# Fitting a helical minibinder to a cysteine hydrolase

The site on this target, a cysteine hydrolase family protein from Gammaproteobacteria, mixes nonpolar side chains with charges and exposed loop backbone. A binder must cover the greasy patches while replacing the hydrogen bonds that polar groups give up as water leaves. All structures and binding outcomes here are computed, not measured.

Target sequence: MNFDTTNPLLMLIDLQNAIDDPSWGVRNNPEAEDKIQALLKVWREKKRPILHIKHMSTESESKYFPGTAGNDFKQFAMPLDSEDIIEKDTNSAFIRTNLDGYLQERSISEVVIVGVITNNSVEATARMSGNLGYKTFVVSDATYTFDMKDFAGQLHTAETVHNISLANLQGEYAHILNTEEVLKRIVSGEY

Starting binder: MSSEELIERLEEAYYAIYRAVYEFFRRLKRRLREFAERRGLDVYSDDSPGGRVVFEIYRRLVNLGMRIQIRLQRLYLAIREAL

The binder meets the site with two helices and their connecting loop. Each round mutates the current lead, the best design so far.

## Round 1: R59Y and R67Y

R59Y with R67Y is predicted to make the binder less potent than the starting design. On helix 2, R59 sits near the like charge of target R106, while R67 bonds to target D84 and the D81 backbone. Losing these bonds may outweigh any relief of repulsion, but the variant cannot be placed reliably.

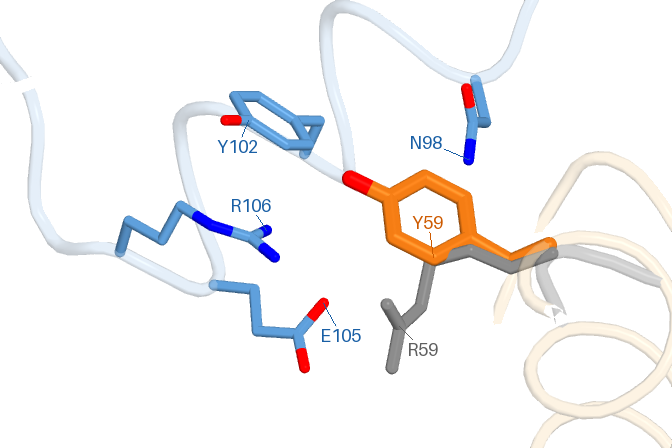
R59Y overlaid on the earlier pose, with the old side chain gray, the new one orange, and target N98, Y102, E105 and R106 blue. Throughout, dashed lines are the polar contacts of just the one model drawn; only those that persist from model to model count as bonds in the text.

## Round 2: R19N, K29H and I70K

The R19N, K29H, I70K variant is modelled to bind less tightly. In the lead, R19 bonds to the target's G67 backbone, K29 pairs with target E87, and I70 rests against target F73, P79 and I85. Lysine probably suits that nonpolar patch poorly, though the new pose is uncertain.

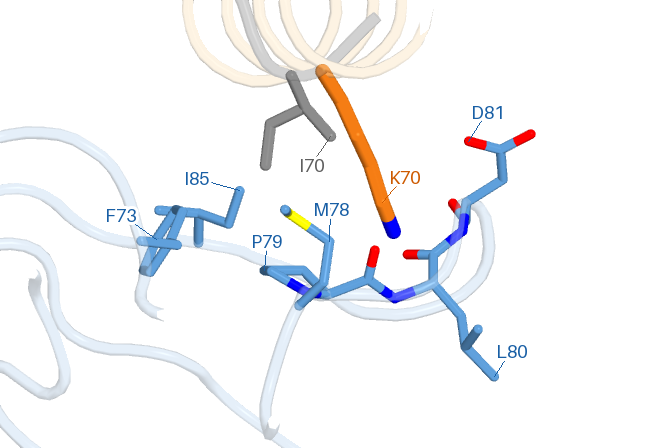
I70K overlaid on the earlier pose, near target F73, P79 and I85.

## Round 3: Y18R and Q73R

The Y18R, Q73R variant is expected to lose affinity. Binder Y18 covers target P66 and G67 and bonds to N71, while binder Q73 bonds to the target's F73 backbone. Long, charged arginines may reproduce neither fit, but no dependable pose emerges.

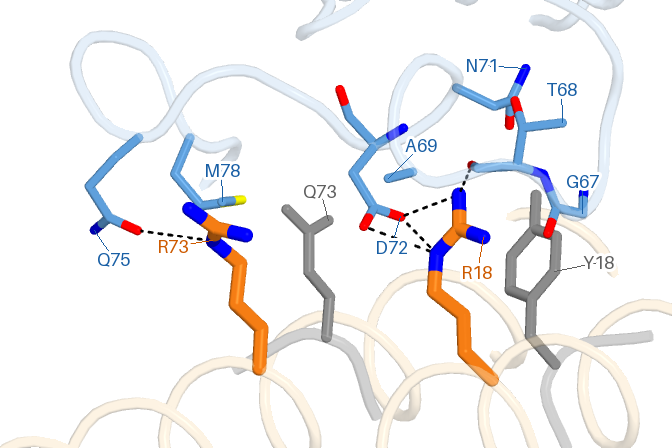
Y18R and Q73R near target G67, N71, D72 and M78.

## Round 4: R59F and Q69I

After R59F and Q69I, the interface is predicted to be far more stable, and this variant becomes the current lead. F59 replaces a positive charge near target R106 with a ring against target D84 and Y102, while I69 only grazes target K54. Binder N63 gains a bond to the target's I85 backbone as binder I70 leaves that residue. Trading repulsion for packing is a likely explanation, although neither mutation is tested alone.

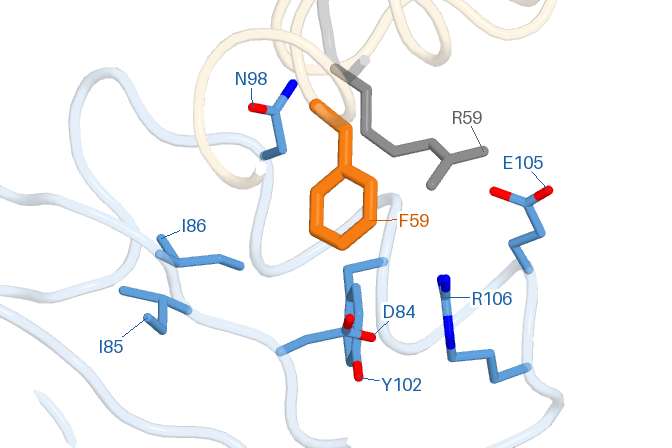
R59F among target D84, N98, Y102 and R106.

## Round 5: R67Q, R71Y and R74I

R67Q, R71Y and R74I together are predicted to make the binder far less potent. In the lead, R71 pairs with target D81, R67 brushes it, and R74 holds target M78 and the P79 backbone. The new pose is unresolved, but removing these arginines plausibly weakens attraction to an acidic loop.

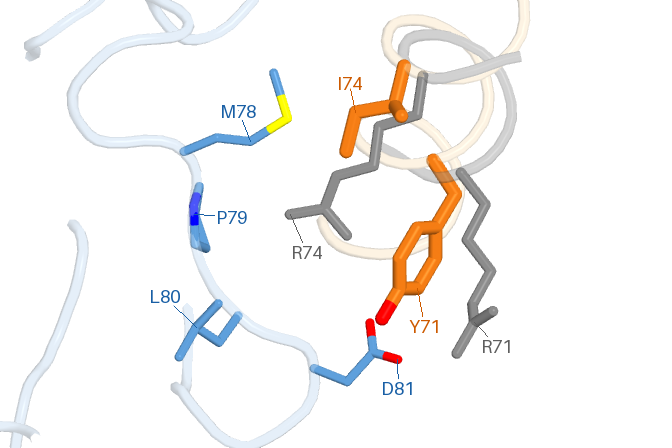
R74I and R71Y overlaid on the earlier pose, beside target M78, P79 and D81.

## Round 6: F55W and R74N

The F55W, R74N variant is computed to bind less tightly. W55 keeps target N98 and G101 and adds Y102, but the short N74 loses the bond to target P79 and scarcely reaches M78. That loss may outweigh the broader ring's added packing.

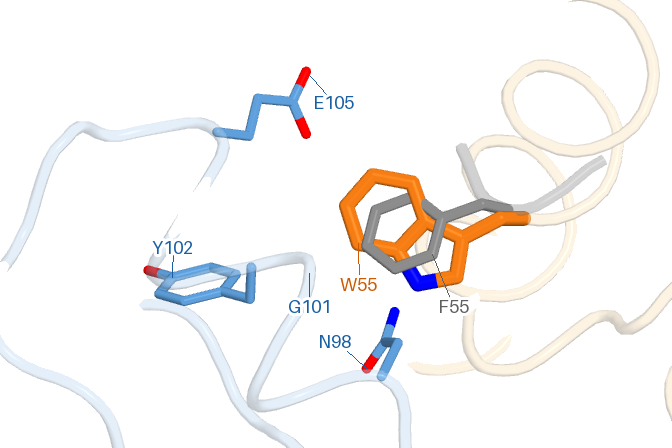
F55W beside target N98, G101 and Y102.

## Round 7: Y14K and Y22M

The Y14K, Y22M variant is expected to lose much affinity. On helix 1, K14 replaces packing and a hydrogen bond to target D72 with a salt bridge, while M22 only skims target M56 and P66, which Y22 covered. Binder Y18, R19 and M66 also lose contacts, suggesting that one or both rings help seat the helix.

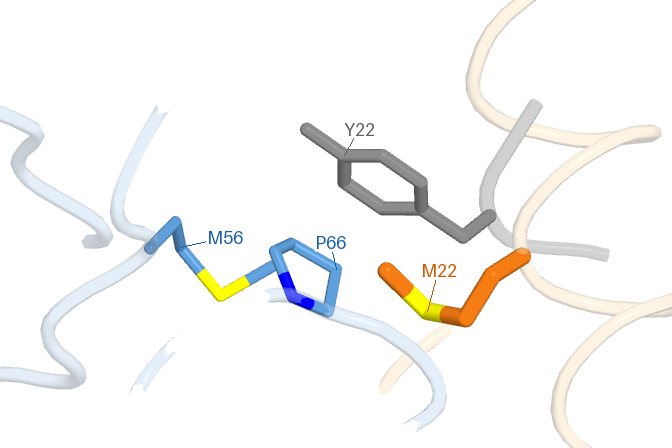
Y22M beside target M56 and P66.

## Round 8: N63S and I70V

After N63S and I70V, the modelled interface is far less stable. Both mutations shorten a side chain: N63 reaches the target's I85 backbone, and I70 fits against target F73, M78 and P79. Lost reach could explain the result, but there is no reliable pose to confirm it.

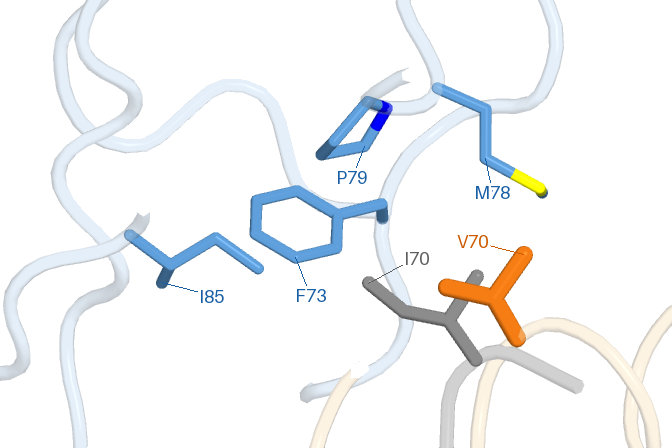
I70V overlaid on the earlier pose, near target F73, M78 and P79.

## Round 9: Y15I and R74M

Y15I with R74M is predicted to leave the binder much less potent. Y15 lies across target G67, T68 and A69 and bonds to D72, while R74 bonds to the target's P79 backbone. Neither new side chain can donate a hydrogen bond, a plausible cost, although the pose is uncertain.

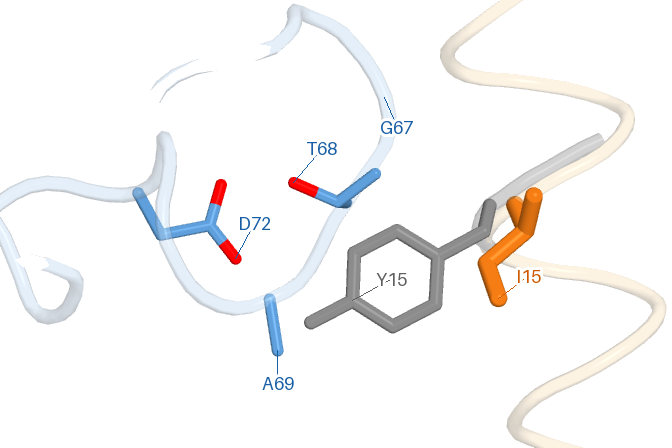
Y15I overlaid on the earlier pose, along target G67, T68, A69 and D72.

## Round 10: Y22F and F55L

The Y22F, F55L variant is modelled to bind far less tightly. It loses a hydroxyl from the ring against target M56 and P66, and the aromatic ring against target N98 and G101. With no trustworthy pose, the contacts do not explain so large an effect from such conservative changes.

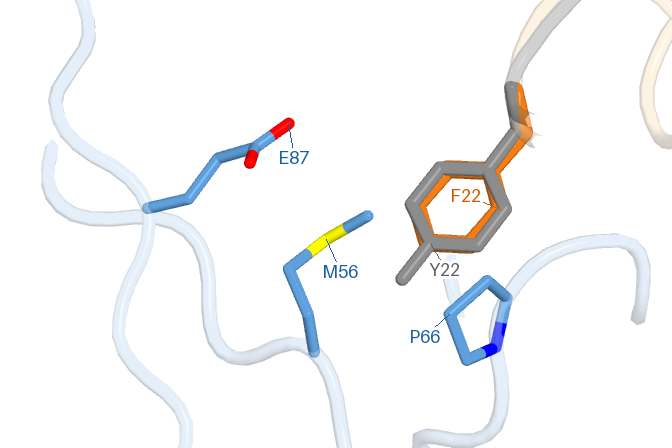
Y22F overlaid on the earlier pose, near target M56, P66 and E87.

## Round 11: E56A and L77Y

The E56A, L77Y variant is expected to gain affinity and becomes the current lead. A56 removes a negative charge near target E105. Y77 retains leucine's contact with target Q75 and adds a hydrogen bond to target D72. Binder Y18 also gains a bond to target K54, while packing shifts around binder Y44, F55 and F59. Reduced repulsion and the new bonds may both contribute.

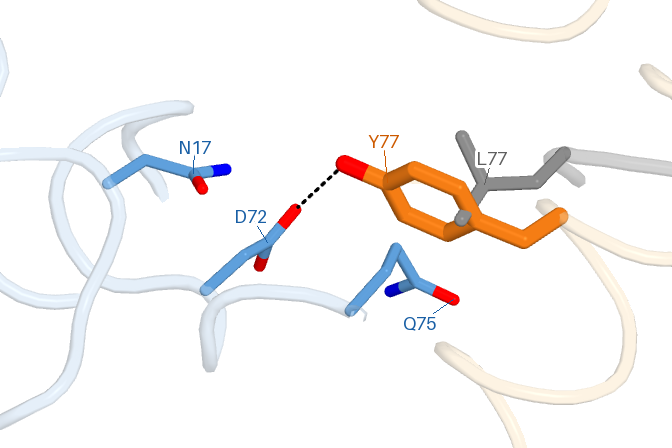
L77Y beside target N17, D72 and Q75.

## Round 12: Y14W, Y22H and F59N

After Y14W, Y22H and F59N, the computed interface is far less stable. W14 loses the hydrogen bond to target D72, and H22 keeps target P66 but loses M56. N59 bonds to target N98 but gives up T97. The new polar contact apparently cannot repay the combined losses.

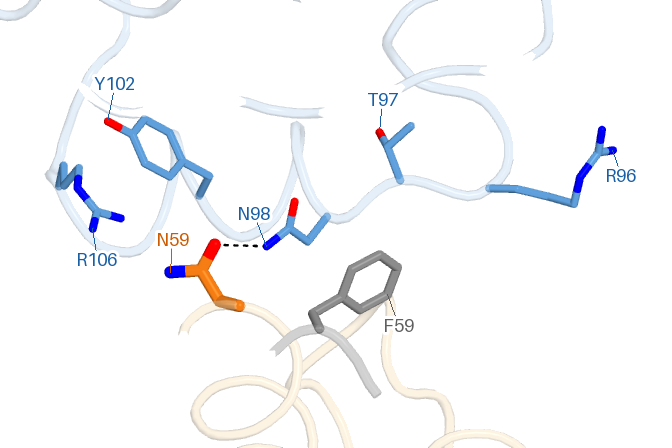
F59N near target T97, N98 and Y102.

## Round 13: Y15R and Q73W

Y15R with Q73W is predicted to make the binder far less potent. R15 pairs with target D72 and bonds to the T68 backbone, but covers less of that loop. W73 keeps its packing yet loses the bond to the target's F73 backbone, and binder Y77 loses its bond to target D72. As in round 7, a salt bridge there seems insufficient compensation.

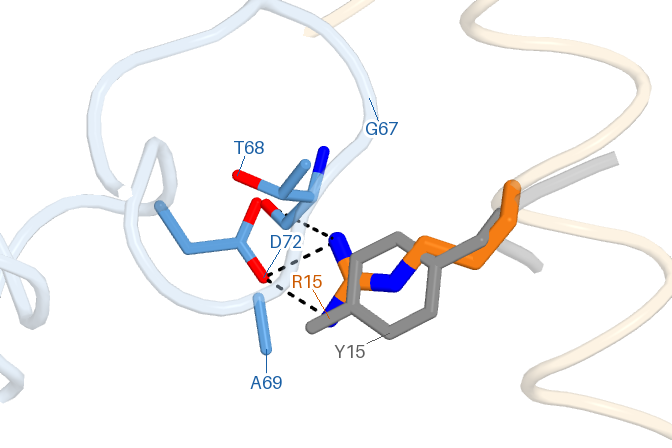
Y15R along target G67, T68, A69 and D72.

## Round 14: R19S and R67Y

The R19S, R67Y variant is computed to bind much less tightly. S19 no longer holds target G67, and Y67 exchanges bonds to target D81 and D84 for contact with target P30. The binder shifts, and its F55 leaves target N98, suggesting that one or both arginines help fix its position.

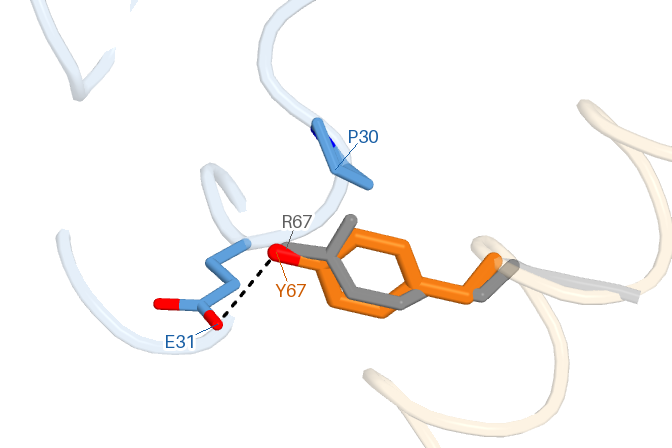
R67Y near target P30 and E31, with the old binder overlaid on the new pose.

## Round 15: N63V and M66Y

The N63V, M66Y variant is expected to lose much affinity. V63 gives up a light touch on target I85. Y66 gains a bond to target E87 but loses M56, and binder V62 separates from target E87. The ring may be too bulky, or valine may suit the helix poorly; the contacts do not settle it.

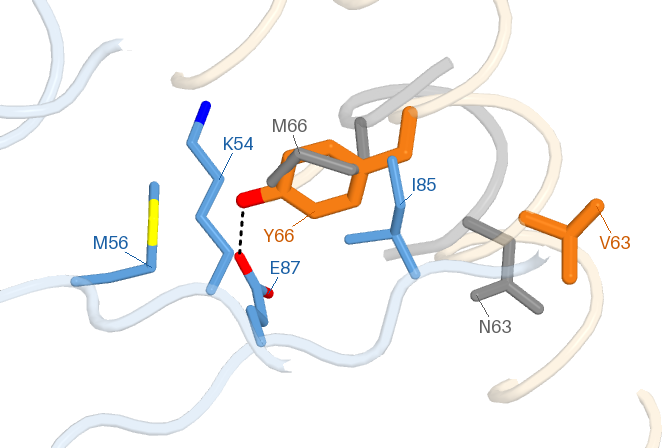
M66Y and N63V near target K54, M56, I85 and E87.

## Round 16: Y22I and R74L

After Y22I and R74L, the interface is predicted to be far less stable. Isoleucine offers less surface to target M56 and P66, and leucine cannot reproduce arginine's bonds to target P79 and D81. Either loss could matter, since the new arrangement is unresolved.

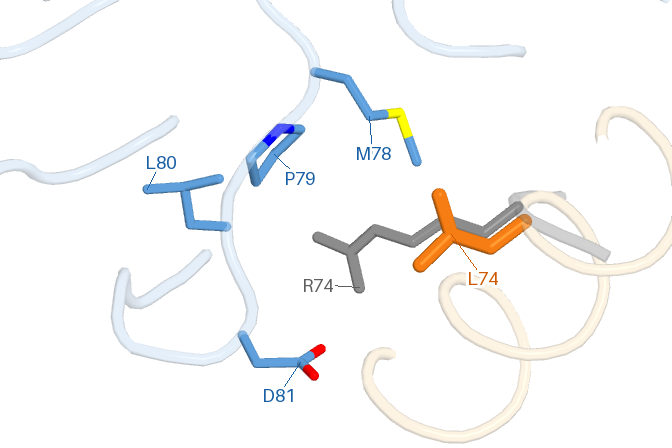
R74L overlaid on the earlier pose, beside target M78, P79, L80 and D81.

## Round 17: D46L, I57E and M66Q

D46L, I57E and M66Q together are predicted to make the binder more potent, giving a new lead. In the binder's loop, L46 settles against target G101 and E105, where aspartate made no lasting contact. Position 57 stays off the interface. Q66 loses target M56 but retains methionine's other packing and bonds to both target K54 and E87, which a flexible amide may suit better than tyrosine does. The backbone of binder V43 also bonds to target N98. No single mutation can take the credit.

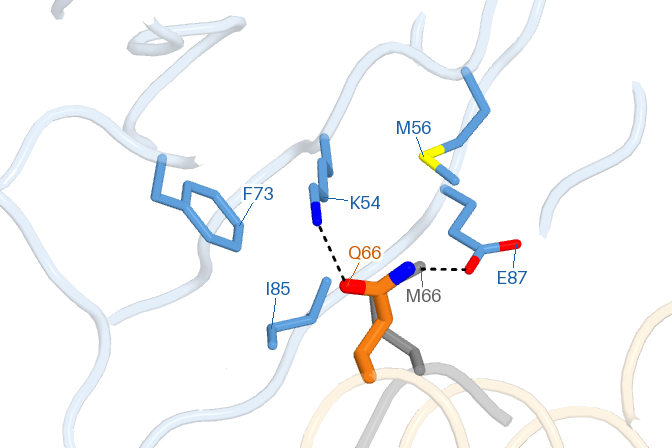
M66Q among target K54, M56, I85 and E87.

## What this target asks of a binder

The best design is the round 17 lead, predicted to bind far better than the start. It carries D46L, E56A, I57E, R59F, M66Q, Q69I and L77Y.

Final binder: MSSEELIERLEEAYYAIYRAVYEFFRRLKRRLREFAERRGLDVYSLDSPGGRVVFAEYFRLVNLGQRIIIRLQRLYYAIREAL

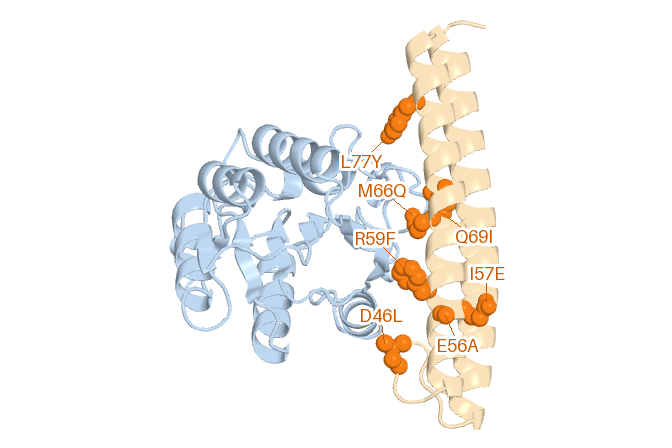
The final complex, with the target pale blue, the binder pale orange, and side chains that differ from the start as orange spheres.

On helix 1, the predictions favor tyrosines at 14, 15, 18 and 22, with R19, to cover and bond to the target loop from P66 to D72. They favor nonpolar L46, F55 and F59 around the target helix bearing N98 and Y102, and I70 against target F73 and P79. Polar regions suit the binder's amides N63, Q66 and Q73, its arginines at 67, 71 and 74 near target D81, and Y77, which in the final model bonds to target N17.

The predictions disfavor like charges facing target E105 and R106, shortened side chains at established contacts, and trading the tyrosines at target D72 for salt bridges. Because every round combines mutations, these preferences for individual positions remain inferences.